# An antibody Fv against a DjlA N-terminal domain protein

The target was a co-chaperone DjlA N-terminal domain-containing protein from Alphaproteobacteria, possibly just one domain of it. The site comprised several helices and their connecting loops, rich in acidic side chains.

Target sequence: MISHQDALIYTMVMVSAADNDITDAELSAMARRVRYLPVFAGFDSERLTEVTRDCAARLGEEDGLDNTLILIRDALSKKMRETAYVFACEIVLSDGEISQEELRILELIRHRLDIDRLVGSAIERAMAARYLRPGDV

Starting Fv: VH: QVQLVQSGAEVKKPGASVKVSCKASGYTFVGSLIHWVRQAPGQGLEWMGRINFNRDDIKYAPRLQDRVTMTRDTSTSTVYMELSSLRSEDTAVYYCARQYTYLIDYWGQGTTVTVSS VL: DVVMTQSPLSLPVTLGQPASISCKSSQSLQNDIGLNRLNWFQQRPGQSPRRLIYEASIRDSGVPDRFSGSGSGTDFTLKISRVEAEDVGVYYCMQSFQEPLTFGQGTRLEIK

All structures and binding outcomes described here were computed, and none was measured. Numbering is sequential along each chain. Antibody residues are marked heavy or light, and unmarked residues belong to the target.

In the starting model, CDR-H2 met the target loop at Asp19 and Asn20, while CDR-H3 hydrogen-bonded to Asp21 and reached the helix bearing Arg53 and Ala56. The light chain approached Asp24 and Arg53. Each round was built on the current lead and compared with it.

## CDR-H3 along the Asp21 loop

Round 1 combined heavy V30P/T101V. Heavy Val30, in CDR-H1, had only grazed Ala17 and Ala18, while heavy Thr101 lay against Ala56 and made a backbone hydrogen bond to Asp21. The modelled interface improved, and this became the current lead. Both new residues kept the old contacts, and heavy Leu103 settled against Arg53. Proline may have stiffened its loop, but the two contributions could not be separated.

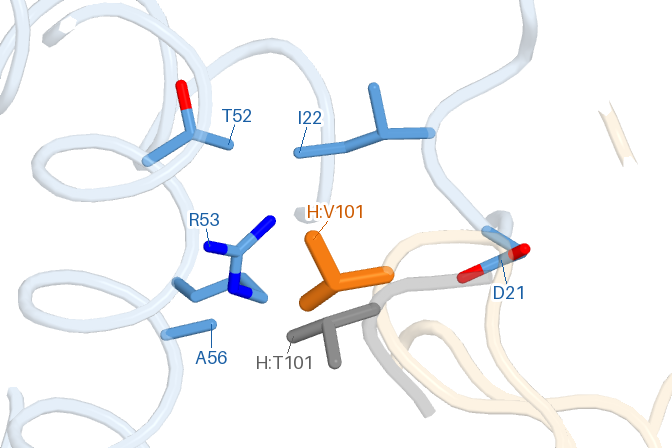
Heavy T101V near Asp21 and Ala56, with the old side chain gray, the new one orange and target residues blue. Only one of the repeated predictions is pictured each time, with dashes for its possible hydrogen bonds; some don't hold up in repeat predictions, and the text doesn't count them.

Round 2 made heavy Y102R, replacing a tyrosine that touched Leu27 and hydrogen-bonded to Arg53 and, through its backbone, Asp21. The substitution was predicted to be helpful and was kept. Arginine retained the backbone bond, lay along Ile22, Thr23 and Asp24, and formed a salt bridge with Asp24; heavy Pro30 also reached Glu101. A long, positive side chain probably suited this acidic stretch.

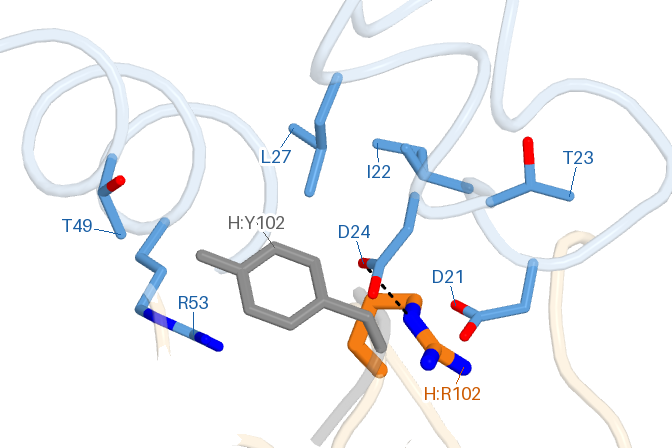
Heavy Y102R beside Asp21, Ile22, Thr23 and Asp24.

## The flanking loops of both chains

In round 3, light N31H/I33S altered CDR-L1, where the asparagine hydrogen-bonded to Asp24 and the isoleucine rested on Ser28. The variant scored far below the current lead. It could not be placed reliably on the target, so contacts offered no explanation, although a bulkier ring beside Asp24 and lost hydrophobic surface were both plausible costs.

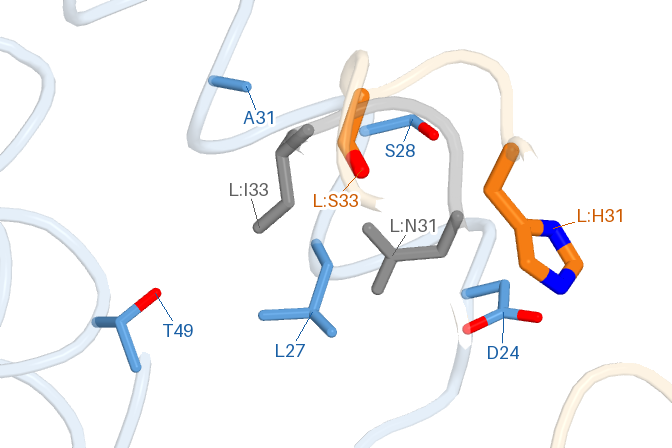
Light N31H/I33S near Asp24, Leu27 and Ser28.

Heavy N54E, in round 4, changed a CDR-H2 asparagine lying against Asp19. This was expected to be a much weaker binder, and its position on the target was uncertain. Repulsion between the new carboxylate and Asp19 was the likeliest reason.

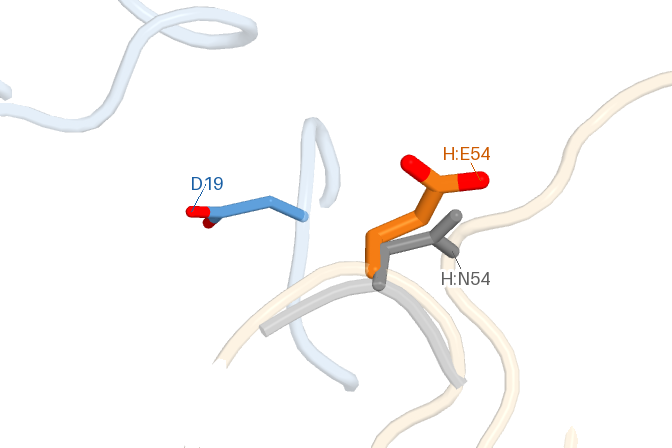
Heavy N54E beside Asp19, superimposed on the earlier design's pose.

Round 5 tried light E55D, shortening the CDR-L2 glutamate that formed a salt bridge with Arg53. The modelled interface deteriorated. Aspartate made no lasting target contact, suggesting that the same charge, one methylene shorter, could no longer reach its partner.

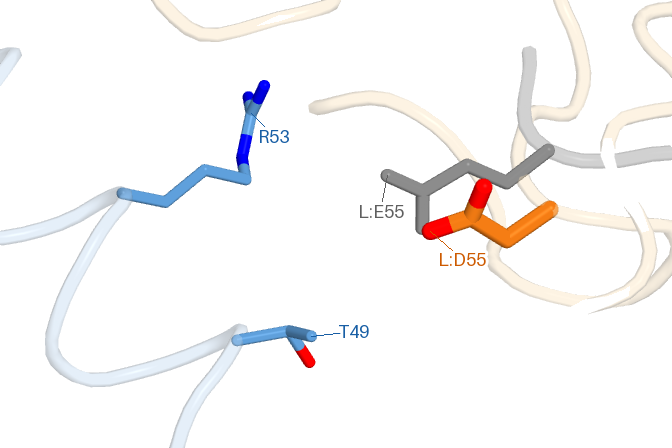
Light E55D with Thr49 and Arg53.

## CDR-H3 and its neighbours

Round 6 introduced heavy P30V/I58T/Q99R/R102Y. The proline had touched Ala18 and Glu101, the isoleucine had no stable partner, the glutamine hydrogen-bonded to Asp21, and the arginine paired with Asp24. The set was predicted to be very harmful, and no dependable pose emerged. It undid round 2, which probably contributed, but no single substitution could be blamed for the whole drop.

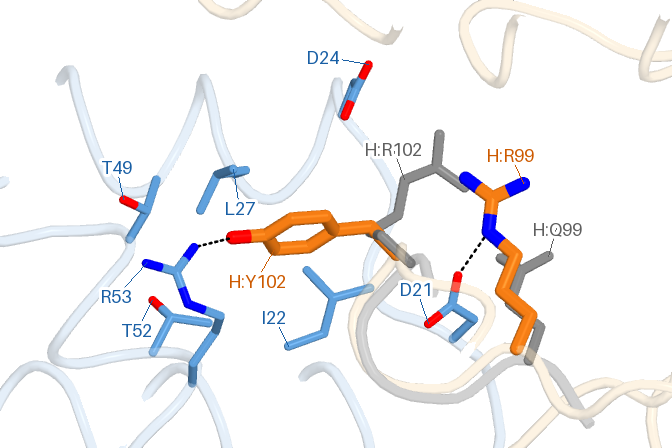
Heavy Q99R/R102Y near Asp21, Asp24 and Arg53.

Round 7 paired heavy Y100L/R102Y. Heavy Tyr100 had leaned on Ala56 and hydrogen-bonded to its backbone, while heavy Arg102 ran from Asp21 to Asp24. The pair scored below the current lead. Leucine found Leu59 and the new tyrosine touched Ile22 and Leu27, but the salt bridge was gone and CDR-H2 lost packing against Asp19 and Asn20. New hydrogen bonds to the backbones of Ala18 and Gly60 apparently did not compensate.

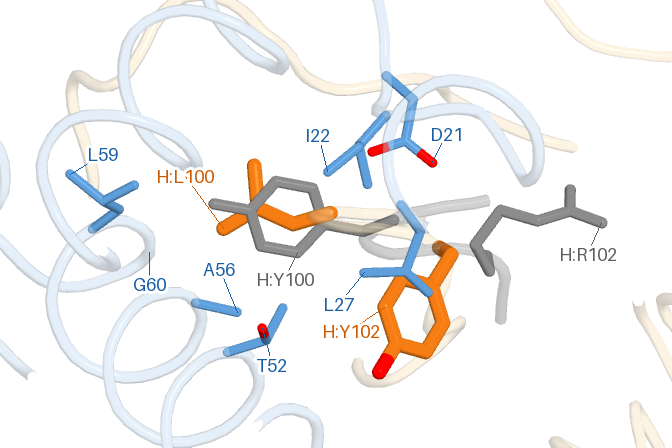
Heavy Y100L/R102Y with Ile22, Leu27, Ala56 and Leu59.

In round 8, heavy V101S put a small polar residue in place of the valine on Ala56. It was predicted to be harmless but brought no gain, so valine stayed. Serine gave up Ala56 and kept the backbone bond to Asp21, which suggested that this side-chain packing was dispensable.

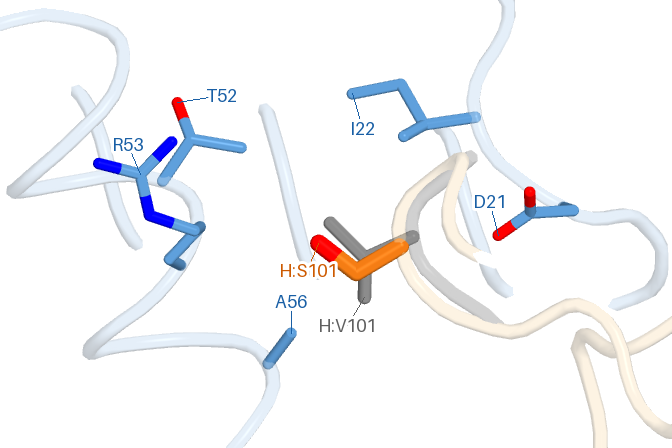
Heavy V101S near Asp21 and Ala56.

Round 9 joined heavy Y27F/R55G/L103W with light R37L. Heavy Tyr27 and heavy Leu103 only brushed Gly60 and Arg53, respectively. Heavy Arg55 formed a salt bridge with Asp19, and light Arg37 formed one with Asp24 while sitting near the like-charged Arg53. The variant was expected to be a far weaker binder and had no trustworthy pose. Removing both salt bridges was the likely cost, though the bulky tryptophan could also have interfered.

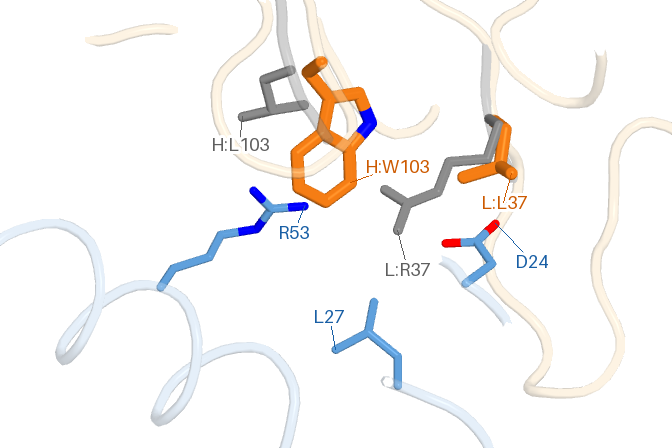
Heavy L103W and light R37L near Asp24, Leu27 and Arg53, overlaid on the earlier design's pose.

## Facing the stretch from Asp21 to Ser28

Light I33V, in round 10, trimmed one carbon from the isoleucine on Ser28. It scored below the current lead. Valine still touched Ser28 and added Leu27, while heavy Arg102 slipped off Thr23. These small shifts did not clearly explain the result.

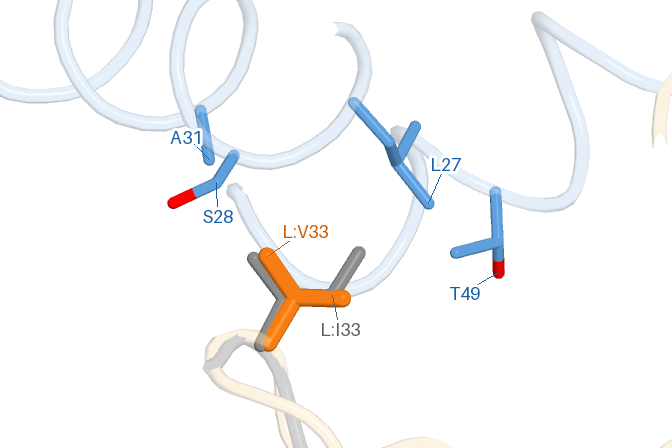
Light I33V beside Leu27 and Ser28.

Round 11 tested heavy Q99L at the CDR-H3 glutamine that hydrogen-bonded to Asp21. The modelled interface deteriorated sharply, leaving no reliable placement. Leucine is similar in size but its side chain cannot donate a hydrogen bond, so it probably deprived the Asp21 carboxylate of an important partner.

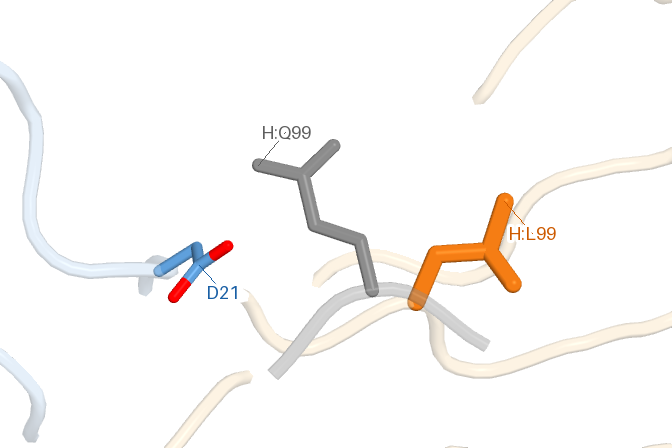
Heavy Q99L next to Asp21.

Round 12 combined heavy R102N with light N31H, at residues that held Asp24 by a salt bridge and a hydrogen bond, respectively. Together they were predicted to be very harmful. Both replacements hydrogen-bonded to Asp24, and light Asp32 gained a bond to Ser28. A neutral bond may have been a poor exchange for arginine's charge and packing, but the histidine, also present in round 3, remained a suspect.

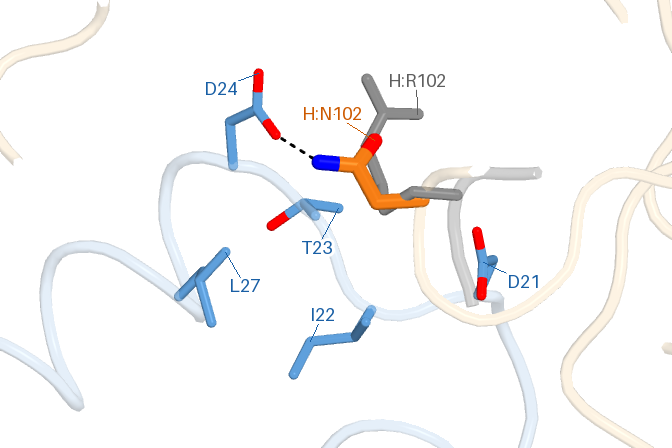
Heavy R102N with Asp21, Ile22, Thr23 and Asp24.

Round 13 made heavy R55S/R102F and light I33R/L35T. The heavy-chain arginines had paired with Asp19 and Asp24, and the light-chain residues had rested on Ser28 and Thr49. The variant scored far below the current lead, and its contacts could not be assigned with confidence. Losing salt bridges at both ends of the acidic loop was a reasonable explanation, though the light-chain changes may have added to it.

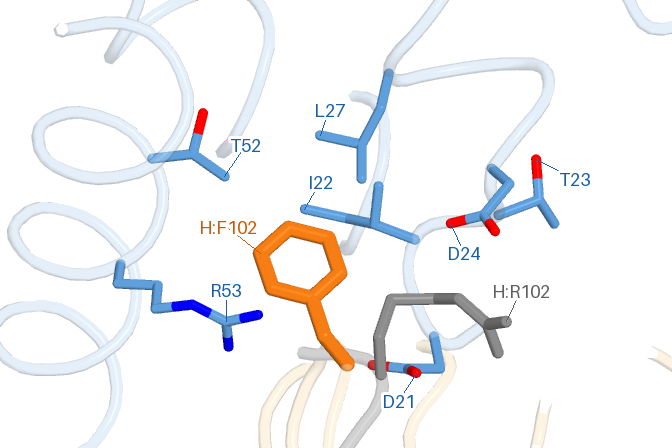
Heavy R102F near Asp21, Asp24 and Leu27, laid onto the earlier design's pose.

## The heavy-chain loops across the site

In round 14, heavy V101T restored the starting threonine where valine touched Ala56 and bonded through its backbone to Asp21. This was expected to be a weaker binder. Both contacts survived, but heavy Arg102 left Thr23 and came close to the positive Arg53. Because serine had been tolerated, polarity alone was not the explanation; the branched, polar threonine may have disturbed its neighbour.

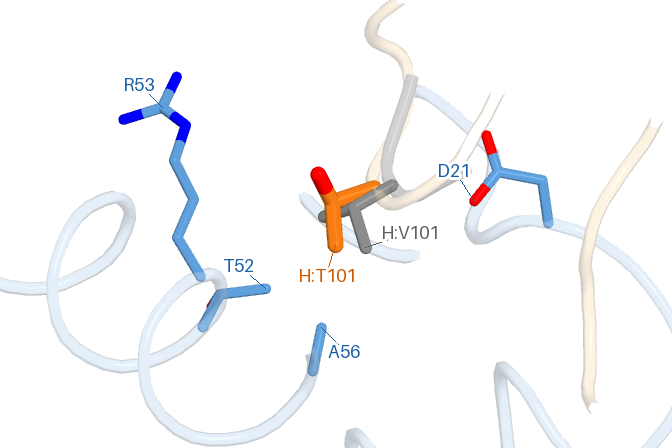
Heavy V101T with Asp21, Arg53 and Ala56.

Round 15 tried heavy Y100L alone, removing the tyrosine's packing and hydrogen bond at Ala56. The modelled interface improved, and the variant became the current lead. Leucine lay against Gly60, heavy Phe29 met Leu65, and the backbones of heavy Gln1 and heavy Gly26 bonded to Glu62, although some packing at Asp19, Asn20 and Thr23 was lost. The smaller side chain may have let the heavy chain settle toward the Glu62 loop. This also pointed to heavy R102Y as the liability in round 7.

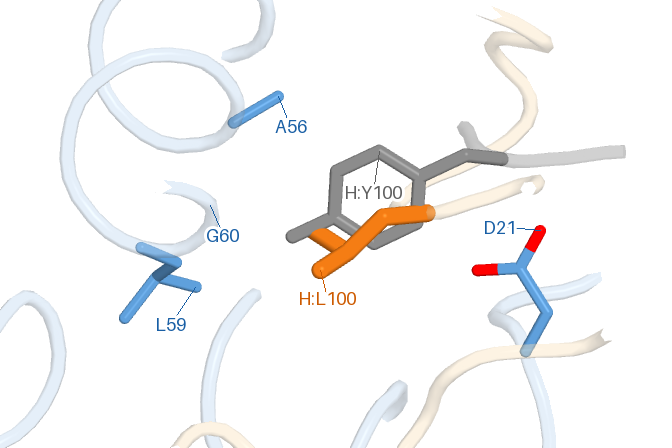
Heavy Y100L near Ala56, Leu59 and Gly60.

Round 16 introduced heavy S32G/N52S/N54G/I104F. Heavy Asn52 had hydrogen-bonded to Asn20 and the Asp19 backbone, heavy Asn54 by now touched Glu101, and the other two had no regular target partner. The combination scored above the current lead and replaced it. Heavy Gly32 bonded to Asn20, and heavy Gly54 and heavy Arg55 to Asp19, all backbone to backbone. Heavy Ser52 rested on Asn20, heavy Phe104 made no persistent contact, and heavy Leu100 left Gly60. Smaller residues probably let the main chains approach, but the credit belonged to the set.

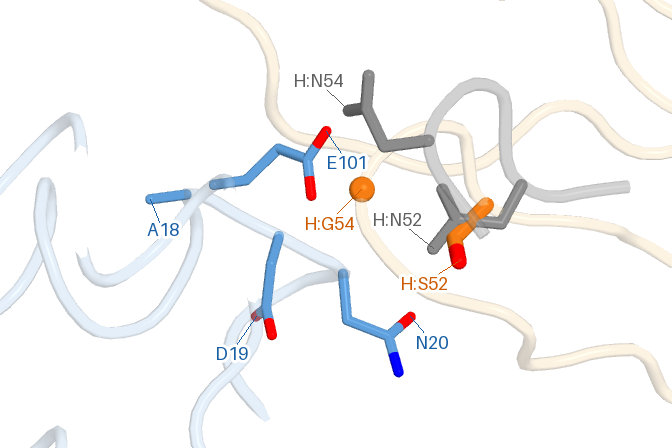
Heavy N52S/N54G beside Asp19, Asn20 and Glu101.

Round 17 made heavy T28W/R102I. The threonine had skimmed Asp63, Gly64 and Leu65, while the arginine still spanned Asp21 to Asp24. The modelled interface deteriorated greatly. Tryptophan found no stable partner, and isoleucine touched Arg53 with neither the Asp21 backbone bond nor the Asp24 salt bridge. Those losses were the probable cause, although the tryptophan was never tested alone.

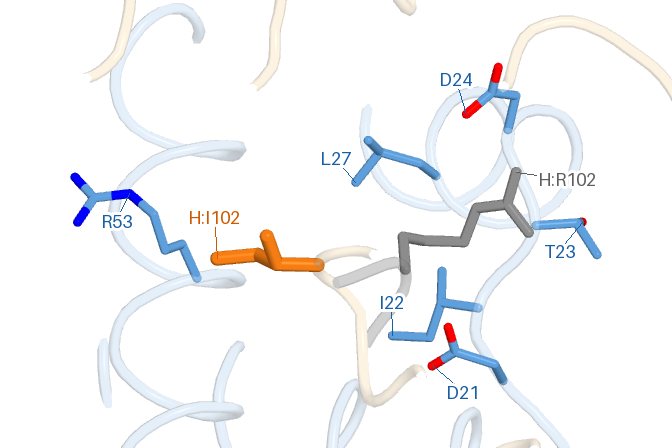
Heavy R102I with Asp21, Asp24 and Arg53.

## The whole interface

The best design came from round 16 and was expected to be a far stronger binder than the start. It carried heavy V30P/S32G/N52S/N54G/Y100L/T101V/Y102R/I104F with an unchanged light chain, and its interface was predicted with confidence.

Final Fv: VH: QVQLVQSGAEVKKPGASVKVSCKASGYTFPGGLIHWVRQAPGQGLEWMGRISFGRDDIKYAPRLQDRVTMTRDTSTSTVYMELSSLRSEDTAVYYCARQLVRLFDYWGQGTTVTVSS VL: DVVMTQSPLSLPVTLGQPASISCKSSQSLQNDIGLNRLNWFQQRPGQSPRRLIYEASIRDSGVPDRFSGSGSGTDFTLKISRVEAEDVGVYYCMQSFQEPLTFGQGTRLEIK

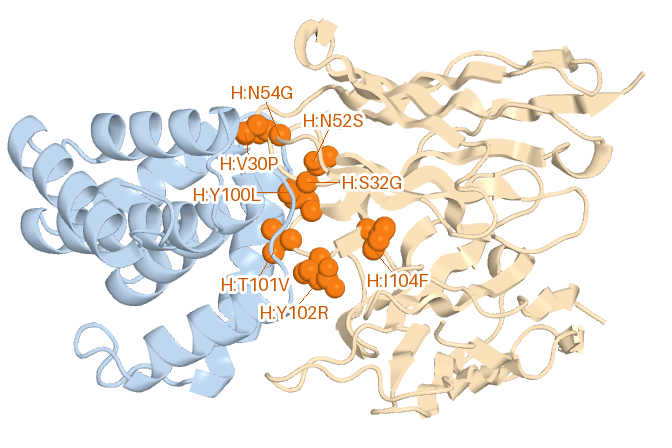
The whole final complex, with the target pale blue, the binder pale orange and side chains that differ from the start as orange spheres.

Above all, the predictions favored positive charges and hydrogen-bond donors along Asp19 to Asp24. Heavy Arg55 paired with Asp19 and Glu102. Heavy Gln99 and the backbones of heavy Val101 and heavy Arg102 held Asp21, while heavy Arg102, light Arg37 and light Asn31 converged on Asp24. Small residues at heavy 32, 52 and 54, favored as part of one set, accompanied backbone bonding to this loop.

Around that polar centre, heavy Phe29 covered a hydrophobic patch including Met14, Leu59 and Leu65. The models preferred leucine to tyrosine at heavy 100, valine or serine to threonine at heavy 101, isoleucine to valine at light 33, and the reach of glutamate at light 55 opposite Arg53. They disfavored an acid beside Asp19, a hydrophobic replacement for heavy Gln99, and every combination that removed an arginine paired with Asp19 or Asp24.